Mutating a nanobody against a bacterial multi-ubiquitin domain-containing protein

Target sequence: MSENEKHPERLHIFVNRRRFDEGDGVKPEMTGREIAALVDTPADNAVIRFDSGPDKREIGIDESVHIKNGQHFLVTRKVVEGGNEPGTNRK

Starting nanobody binder, numbered sequentially along the chain: QVKLQESGGGLVQPGGSLRLSCASSVPISILLSMGWYRQAPGKQRELVAGIDNKGYTYYADSVKGRFTISRDDAKNTVFLQMNSLTTEDTAVYYCNAIGDTRGGQEEYWGQGTQVTVSS

Structure prediction before any mutation:
């Protein structure tokens, strides 16, 4: 049983349905840049959106948002680079 | 796995309209997001519009006010209504989905549909 420590409330979020917590760098105030970094997406190639709550839209790269426990975010790439990954449709 | 099939591309005059469709082989309600990218000759493939599983939308600045993405969960289909087209919109348009079938990171792509805006 590993979750009995006396740490302050364990803050966590989900980005692209992956769970991230304070050990990953999650903190009470985060910018879009910091959220995108959790899924290894450079700030200049990221579209960050709230993926929870009733009326959410894009988060600016330098916009600071207050993190609520259990929030979901979606990060999408603006540009897809060429590569040899399976299933790519690049020419 | 997830197969995406685009349709609705073609040749259209400037100022015209087209509606693209992307049919999914799985219920789109289980996908994290779907969207459209486009690739013009000599350019990288760029995100045009996206819609997540809660209906939130994103649009590139170049298409805001002209393009509308929508979804029909009963038909497993996402649409891109493209109005006020210009020659700058000429590209191959690709449907994209981000799925949760292998831990939430899998991307799926359609084969693309050509949109040509020309006098």
């Amino acid at each position: 049983m590993s979750e009995n420590e006396k740490h302050p409330e364990r803050l966590h979020i989900f980005v692209n349905r992956r769970r991230f917590d304070e050990g990953d760098g999650v903190k009470p105030e985060m910018t879009g840049r910091e959220i995108a970094a959790l899924v290894d997406t450079p700030a200049d190639n990221a579209v960050i959106r709230f993926d929870s709550g009733p009326d959410k839209r894009e988060i600016g790269i330098d916009e600071s948002v207050h993190i609520k426990n259990g929030q979901h975010f979606l990060v999408t790439r603006k540009v897809v680079e060429g590569g040899n990954e399976p299933g790519t449709n690049r020419k | 796995q997830v197969k995406l099939q685009e349709s609705g591309g073609g040749l259209v005059q400037p100022g015209g309209s087209l509606r693209l469709s992307c049919a999914s082989s799985v219920p789109i309600s289980i996908l994290l997001s779907m969207g459209w990218y486009r690739q013009a000759p000599g350019k990288q493939r760029e995100l045009v519009a996206g819609i997540d599983n809660k209906g939130y939308t994103y649009y590139a600045d170049s298409v805001k006010g002209r393009f509308t993405i929508s979804r029909d969960d009963a038909k497993n289909t996402v649409f891109l209504q493209m109005n006020s087209l210009t020659t700058e919109d000429t590209a191959v348009y690709y449907c994209n989905a981000i799925g949760d079938t292998r831990g939430g990171q899998e991307e799926y792509w359609g084969q693309g549909t050509q949109v040509t805006v020309s006098s």

All structures and binding effects described here are computed predictions, not measurements.

1. Q: What does tyrosine in place of Gly104, in the binder's CDR3, do?
A: The design ranks about level with the baseline, the best design so far, which is here the starting nanobody. Neither has a reliable pose on the target, and the mutation is dropped.

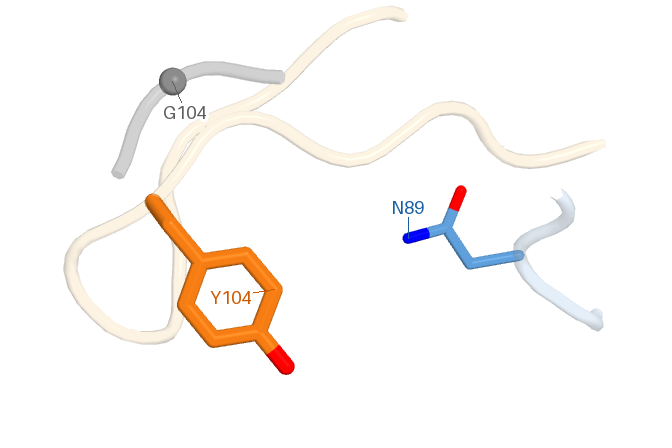
Tyrosine in place of Gly104 near target Asn89, with the old binder overlaid on the new pose; close-ups show old side chains gray, new ones orange and target residues blue. Each close-up shows one of several predicted models, with close polar atoms joined by dashes; the text follows the consensus of the predictions, so the two can differ.

2. Q: What about tyrosine in place of the neighboring Gly103?
A: Predicted affinity is essentially unchanged. The new ring finds no consistent contact with the target, and the baseline stays.

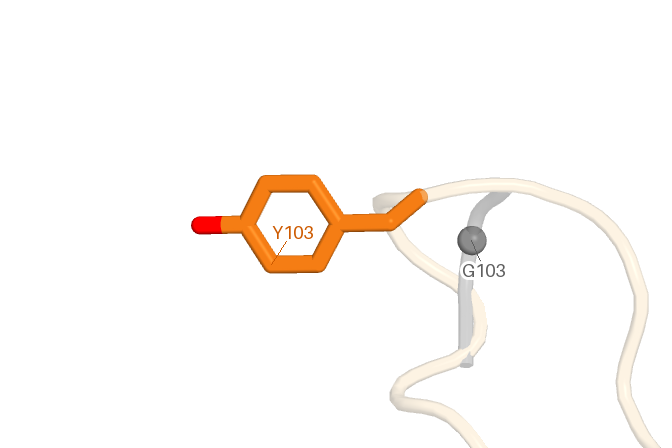
Tyrosine in place of Gly103, with the old binder overlaid on the new pose and no target residue close enough to draw.

3. Q: How does glycine in place of Tyr58, in the binder's CDR2, fare?
A: It ranks lower and is discarded. With no trustworthy pose before or after, contacts cannot explain the cost of removing the ring.

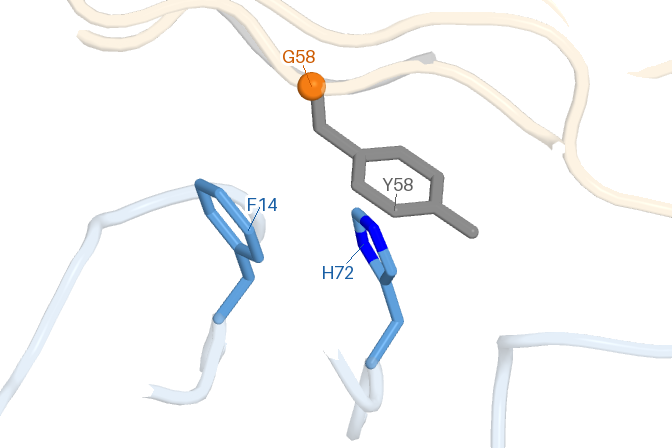
Glycine in place of Tyr58 near target Phe14 and His72, with the old binder overlaid on the new pose.

4. Q: What follows from leucine in place of Gln105, in the binder's CDR3?
A: Predicted affinity rises sharply, and this becomes the baseline. A defined pose emerges, with Leu105 against target Asn16 and Arg17. Leucine probably suits the hydrocarbon portions of these polar residues better than glutamine's amide does.

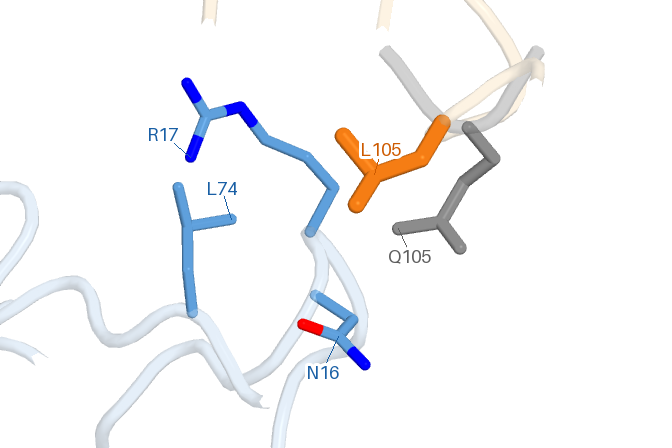
Leucine in place of Gln105 near target Asn16, Arg17 and Leu74, with the old binder overlaid on the new pose.

5. Q: How does arginine in place of the binder's Tyr58 compare?
A: It is a poorer predicted binder and is not kept. Tyr58 rests against target Val47 and Arg49. Arginine keeps Val47 and forms a salt bridge with target Glu58, but loses Arg49 and lies near the like-charged target Lys78. The pose shifts, and contacts gained elsewhere apparently fail to compensate.

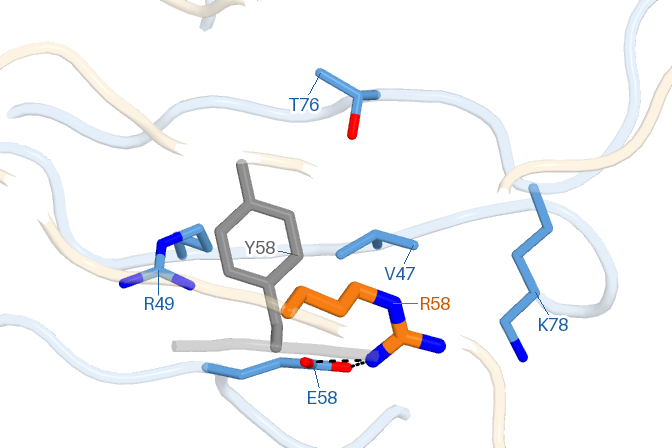
Arginine in place of Tyr58, with target Val47, Arg49, Glu58 and Lys78.

6. Q: What happens with arginine in place of Tyr56, in the binder's CDR2?
A: Predicted affinity falls steeply, so the baseline stands. Tyr56 lies against target Arg49, Lys56, Arg57 and Glu58, and hydrogen-bonds to the backbone of that glutamate. With arginine, no reliable pose remains, plausibly because three of those neighbors are also positive.

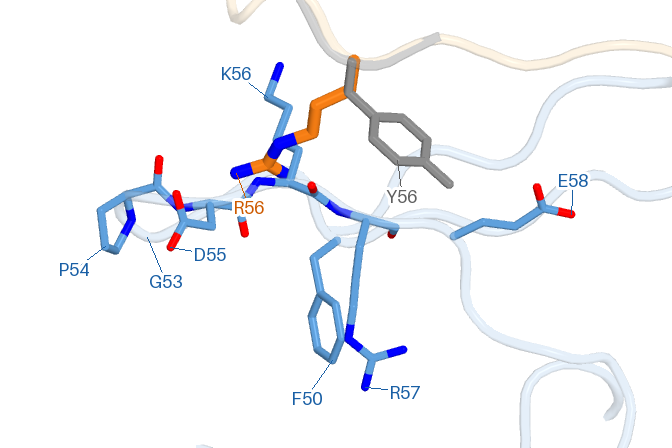
Arginine in place of Tyr56, overlaid on the earlier pose near target Lys56, Arg57 and Glu58.

7. Q: What is the effect of valine in place of the binder's Tyr58?
A: The design ranks lower and is set aside. Valine touches target Arg49 but loses Val47, and the pose moves, with binder Arg45 and Leu47 gaining contacts. A small hydrophobic group seems unable to span what the ring covers.

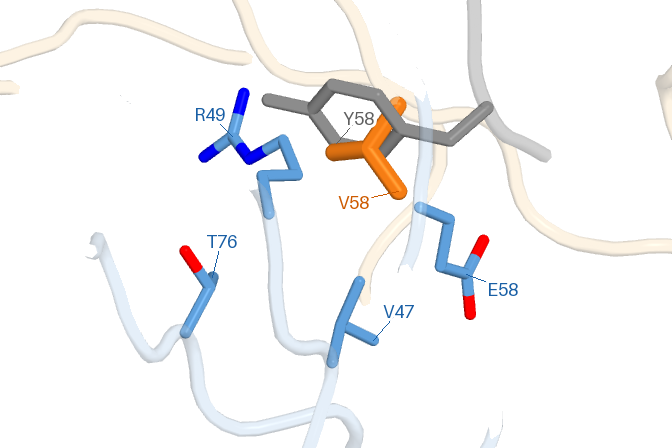
Valine in place of Tyr58, with target Val47, Arg49, Glu58 and Thr76.

8. Q: How does glutamate in place of the binder's Tyr56 fare?
A: Predicted affinity falls, and Tyr56 stays. Of tyrosine's four target partners, glutamate keeps only Lys56 and forms no salt bridge. Opposite charge alone appears to be a poor substitute for packing here.

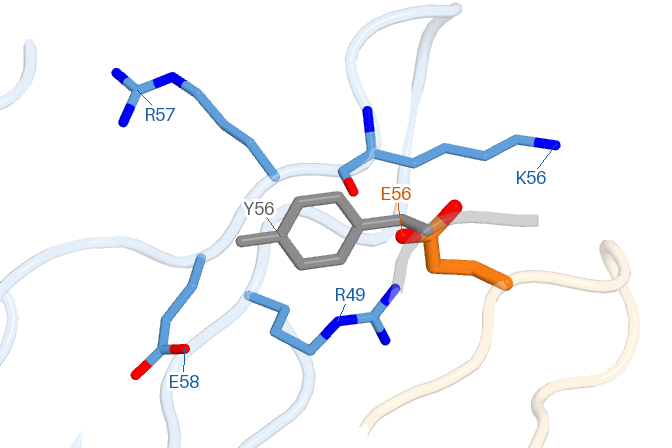
Glutamate in place of Tyr56, with target Arg49, Lys56, Arg57 and Glu58.

9. Q: And glycine in place of the binder's Tyr56?
A: This is a poorer predicted binder, also dropped. Glycine only grazes target Arg49 and Lys56, and the pose shifts, bringing binder Arg45 against target Gly83. Position 56 seems to need a side chain to fill the space.

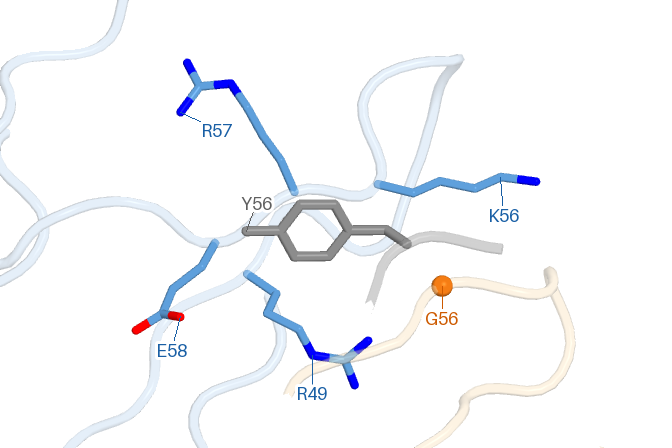
Glycine in place of Tyr56, with target Arg49, Lys56, Arg57 and Glu58.

10. Q: What does glutamine in place of Leu32, in the binder's CDR1, do?
A: The design ranks far lower and is discarded. Leu32 sits against target Arg17, whereas the glutamine variant has no dependable pose. The two side chains are similar in size, so the loss of hydrophobic character is the likely cause.

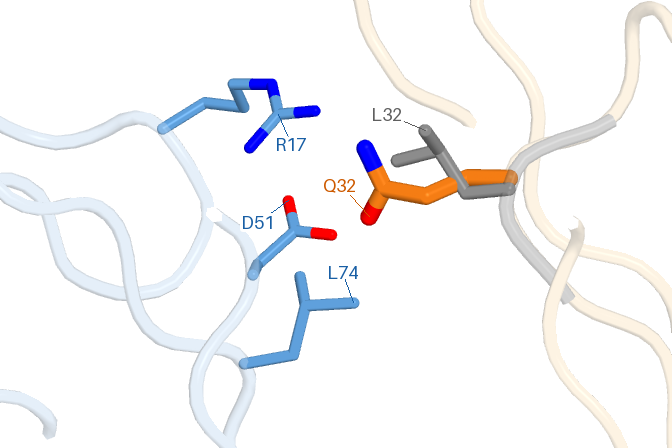
Glutamine in place of Leu32, overlaid on the earlier pose near target Arg17, Asp51 and Leu74.

11. Q: What comes of asparagine in place of Asp52, in the binder's CDR2?
A: Predicted affinity falls, leaving the baseline in place. Aspartate forms a salt bridge with target Lys56, while neutral asparagine merely brushes target Arg49, Phe50 and Asp51. Since the shape hardly changes, the charge probably matters.

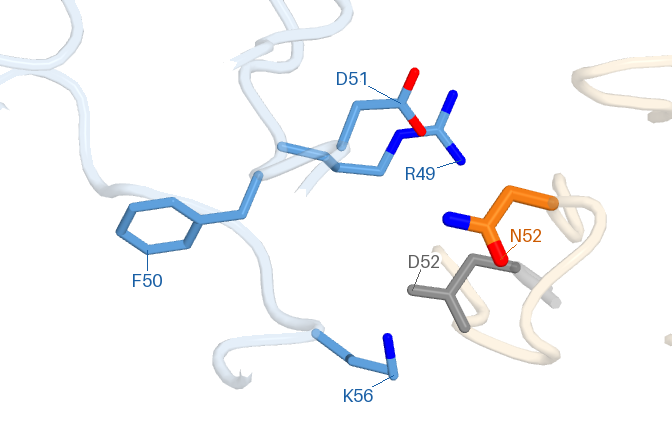
Asparagine in place of Asp52, with target Arg49, Phe50, Asp51 and Lys56.

12. Q: How does glycine in place of the binder's Leu105 compare?
A: It is a much poorer predicted binder, so leucine stays. Packing against target Asn16 and Arg17 gives way to a backbone-to-backbone hydrogen bond with Asn16. The pose shifts, and binder Tyr58 loses target Arg49, suggesting that leucine helps seat the wider interface.

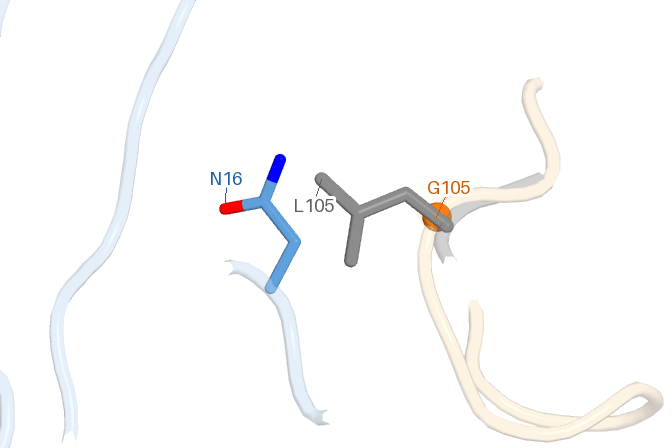
Glycine in place of Leu105 near target Asn16, with the old binder overlaid on the new pose.

13. Q: What happens with phenylalanine in place of the binder's Tyr58?
A: The design ranks higher and becomes the baseline. The ring keeps target Val47 and Arg49 and adds Thr76, which binder Leu47 now also touches. Losing the hydroxyl may let it settle more snugly, and the poorer glycine, arginine and valine variants suggest the ring itself is valuable.

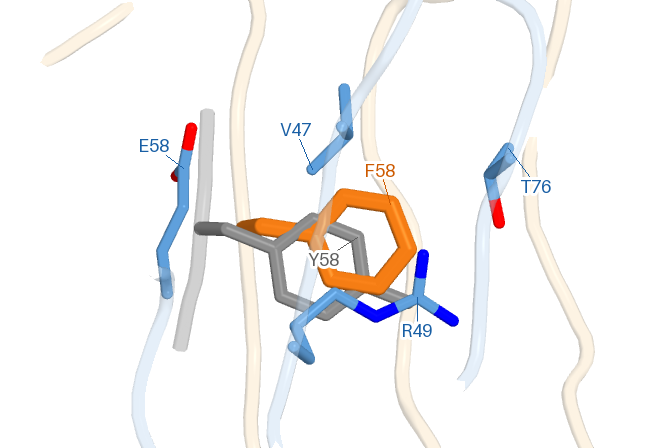
Phenylalanine in place of Tyr58, with target Val47, Arg49, Glu58 and Thr76.

14. Q: What is the effect of tyrosine in place of the binder's Leu32?
A: Predicted affinity falls a long way, and the mutation is dropped. Tyrosine keeps target Arg17 and adds Leu74, but the pose shifts. Binder Tyr56, Phe58 and Asp100 lose target Glu58, Val47 and Arg17 respectively, and binder Asp52 nears the like-charged target Asp51. The ring may be too bulky or too polar for this spot.

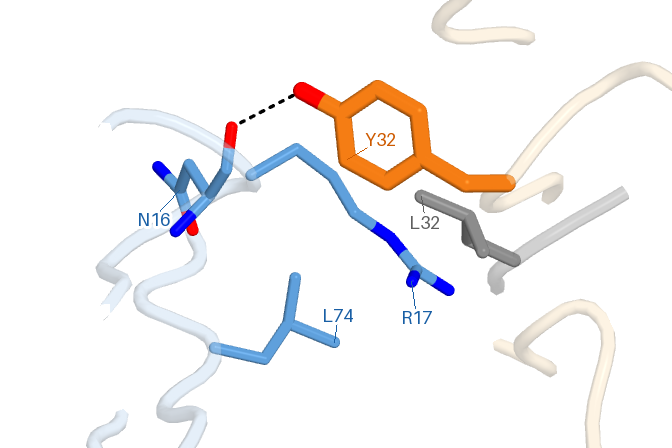
Tyrosine in place of Leu32, with target Asn16, Arg17 and Leu74.

15. Q: What does phenylalanine in place of Glu106, in the binder's CDR3, do?
A: The ranking hardly moves, and the baseline stays. Either side chain touches target Asn89, so this contact seems tolerant of very different chemistry. A new hydrogen bond from binder Arg45 to the backbone of target Gly83 brings no clear benefit.

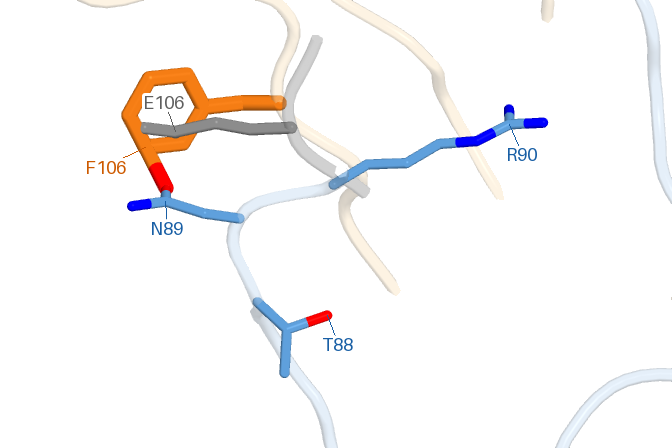
Phenylalanine in place of Glu106, with target Thr88, Asn89 and Arg90.

16. Q: How does valine in place of the binder's Tyr56 fare?
A: It is a better predicted binder and is carried forward. Valine keeps target Arg49, Lys56 and Arg57 but gives up Glu58 and the hydrogen bond, while binder Lys54 gains contact with target Asp51. Given the arginine, glutamate and glycine results, a compact, uncharged group seems to suit the hydrocarbon stems of these basic residues.

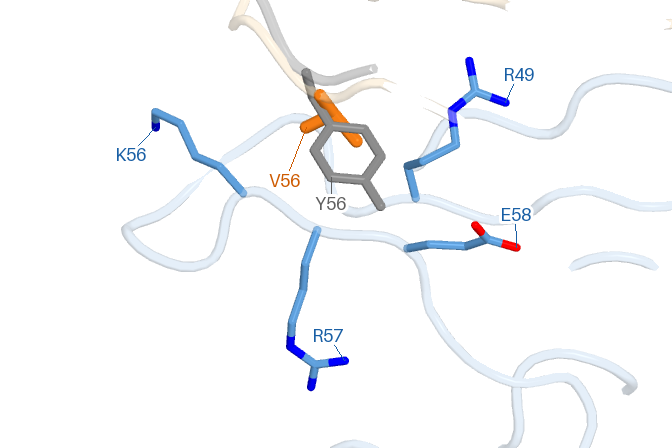
Valine in place of Tyr56, with target Arg49, Lys56, Arg57 and Glu58.

The best design overall carries leucine in place of Gln105, phenylalanine in place of Tyr58 and valine in place of Tyr56. It ranks far higher than the start and has a confidently predicted interface.

Final sequence: QVKLQESGGGLVQPGGSLRLSCASSVPISILLSMGWYRQAPGKQRELVAGIDNKGVTFYADSVKGRFTISRDDAKNTVFLQMNSLTTEDTAVYYCNAIGDTRGGLEEYWGQGTQVTVSS

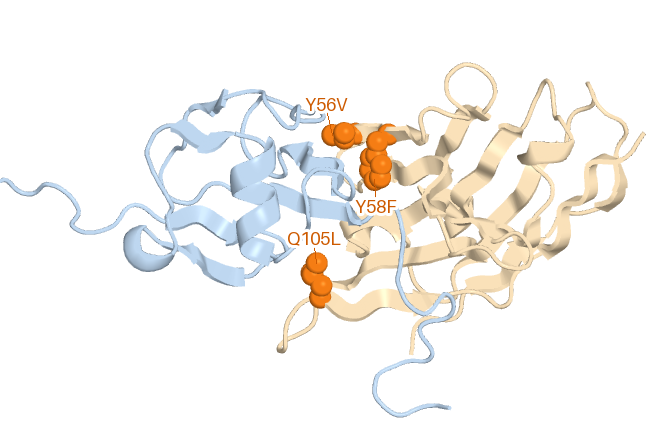
The final complex, with the target pale blue, the binder pale orange and side chains that differ from the start as orange spheres.

For this target, the predictions favor hydrophobic side chains fitted against largely polar and basic residues. Binder Leu105 and Leu32 cover target Arg17, with Leu105 also meeting Asn16. Position 58 does best with phenylalanine against target Val47, Arg49 and Thr76, and position 56 with valine against target Arg49, Lys56 and Arg57. A negative charge is favored at binder position 52, where aspartate pairs with target Arg49 in the final model.

Other modelled contacts are untested by mutation. Binder Asp100 and Lys54 form salt bridges with target Arg17 and Asp51 respectively, and framework residues Tyr37, Gln44, Arg45, Leu47 and Trp109 hold the target's Arg77 to Val80 stretch, partly through backbone hydrogen bonds.

The predictions argue against charge at binder position 56, glycine at 56, 58 or 105, arginine or valine at 58, asparagine at 52, and glutamine or tyrosine at 32. Aromatic rings at 103, 104 and 106 show no clear benefit, though the first two are tried only before a reliable pose exists.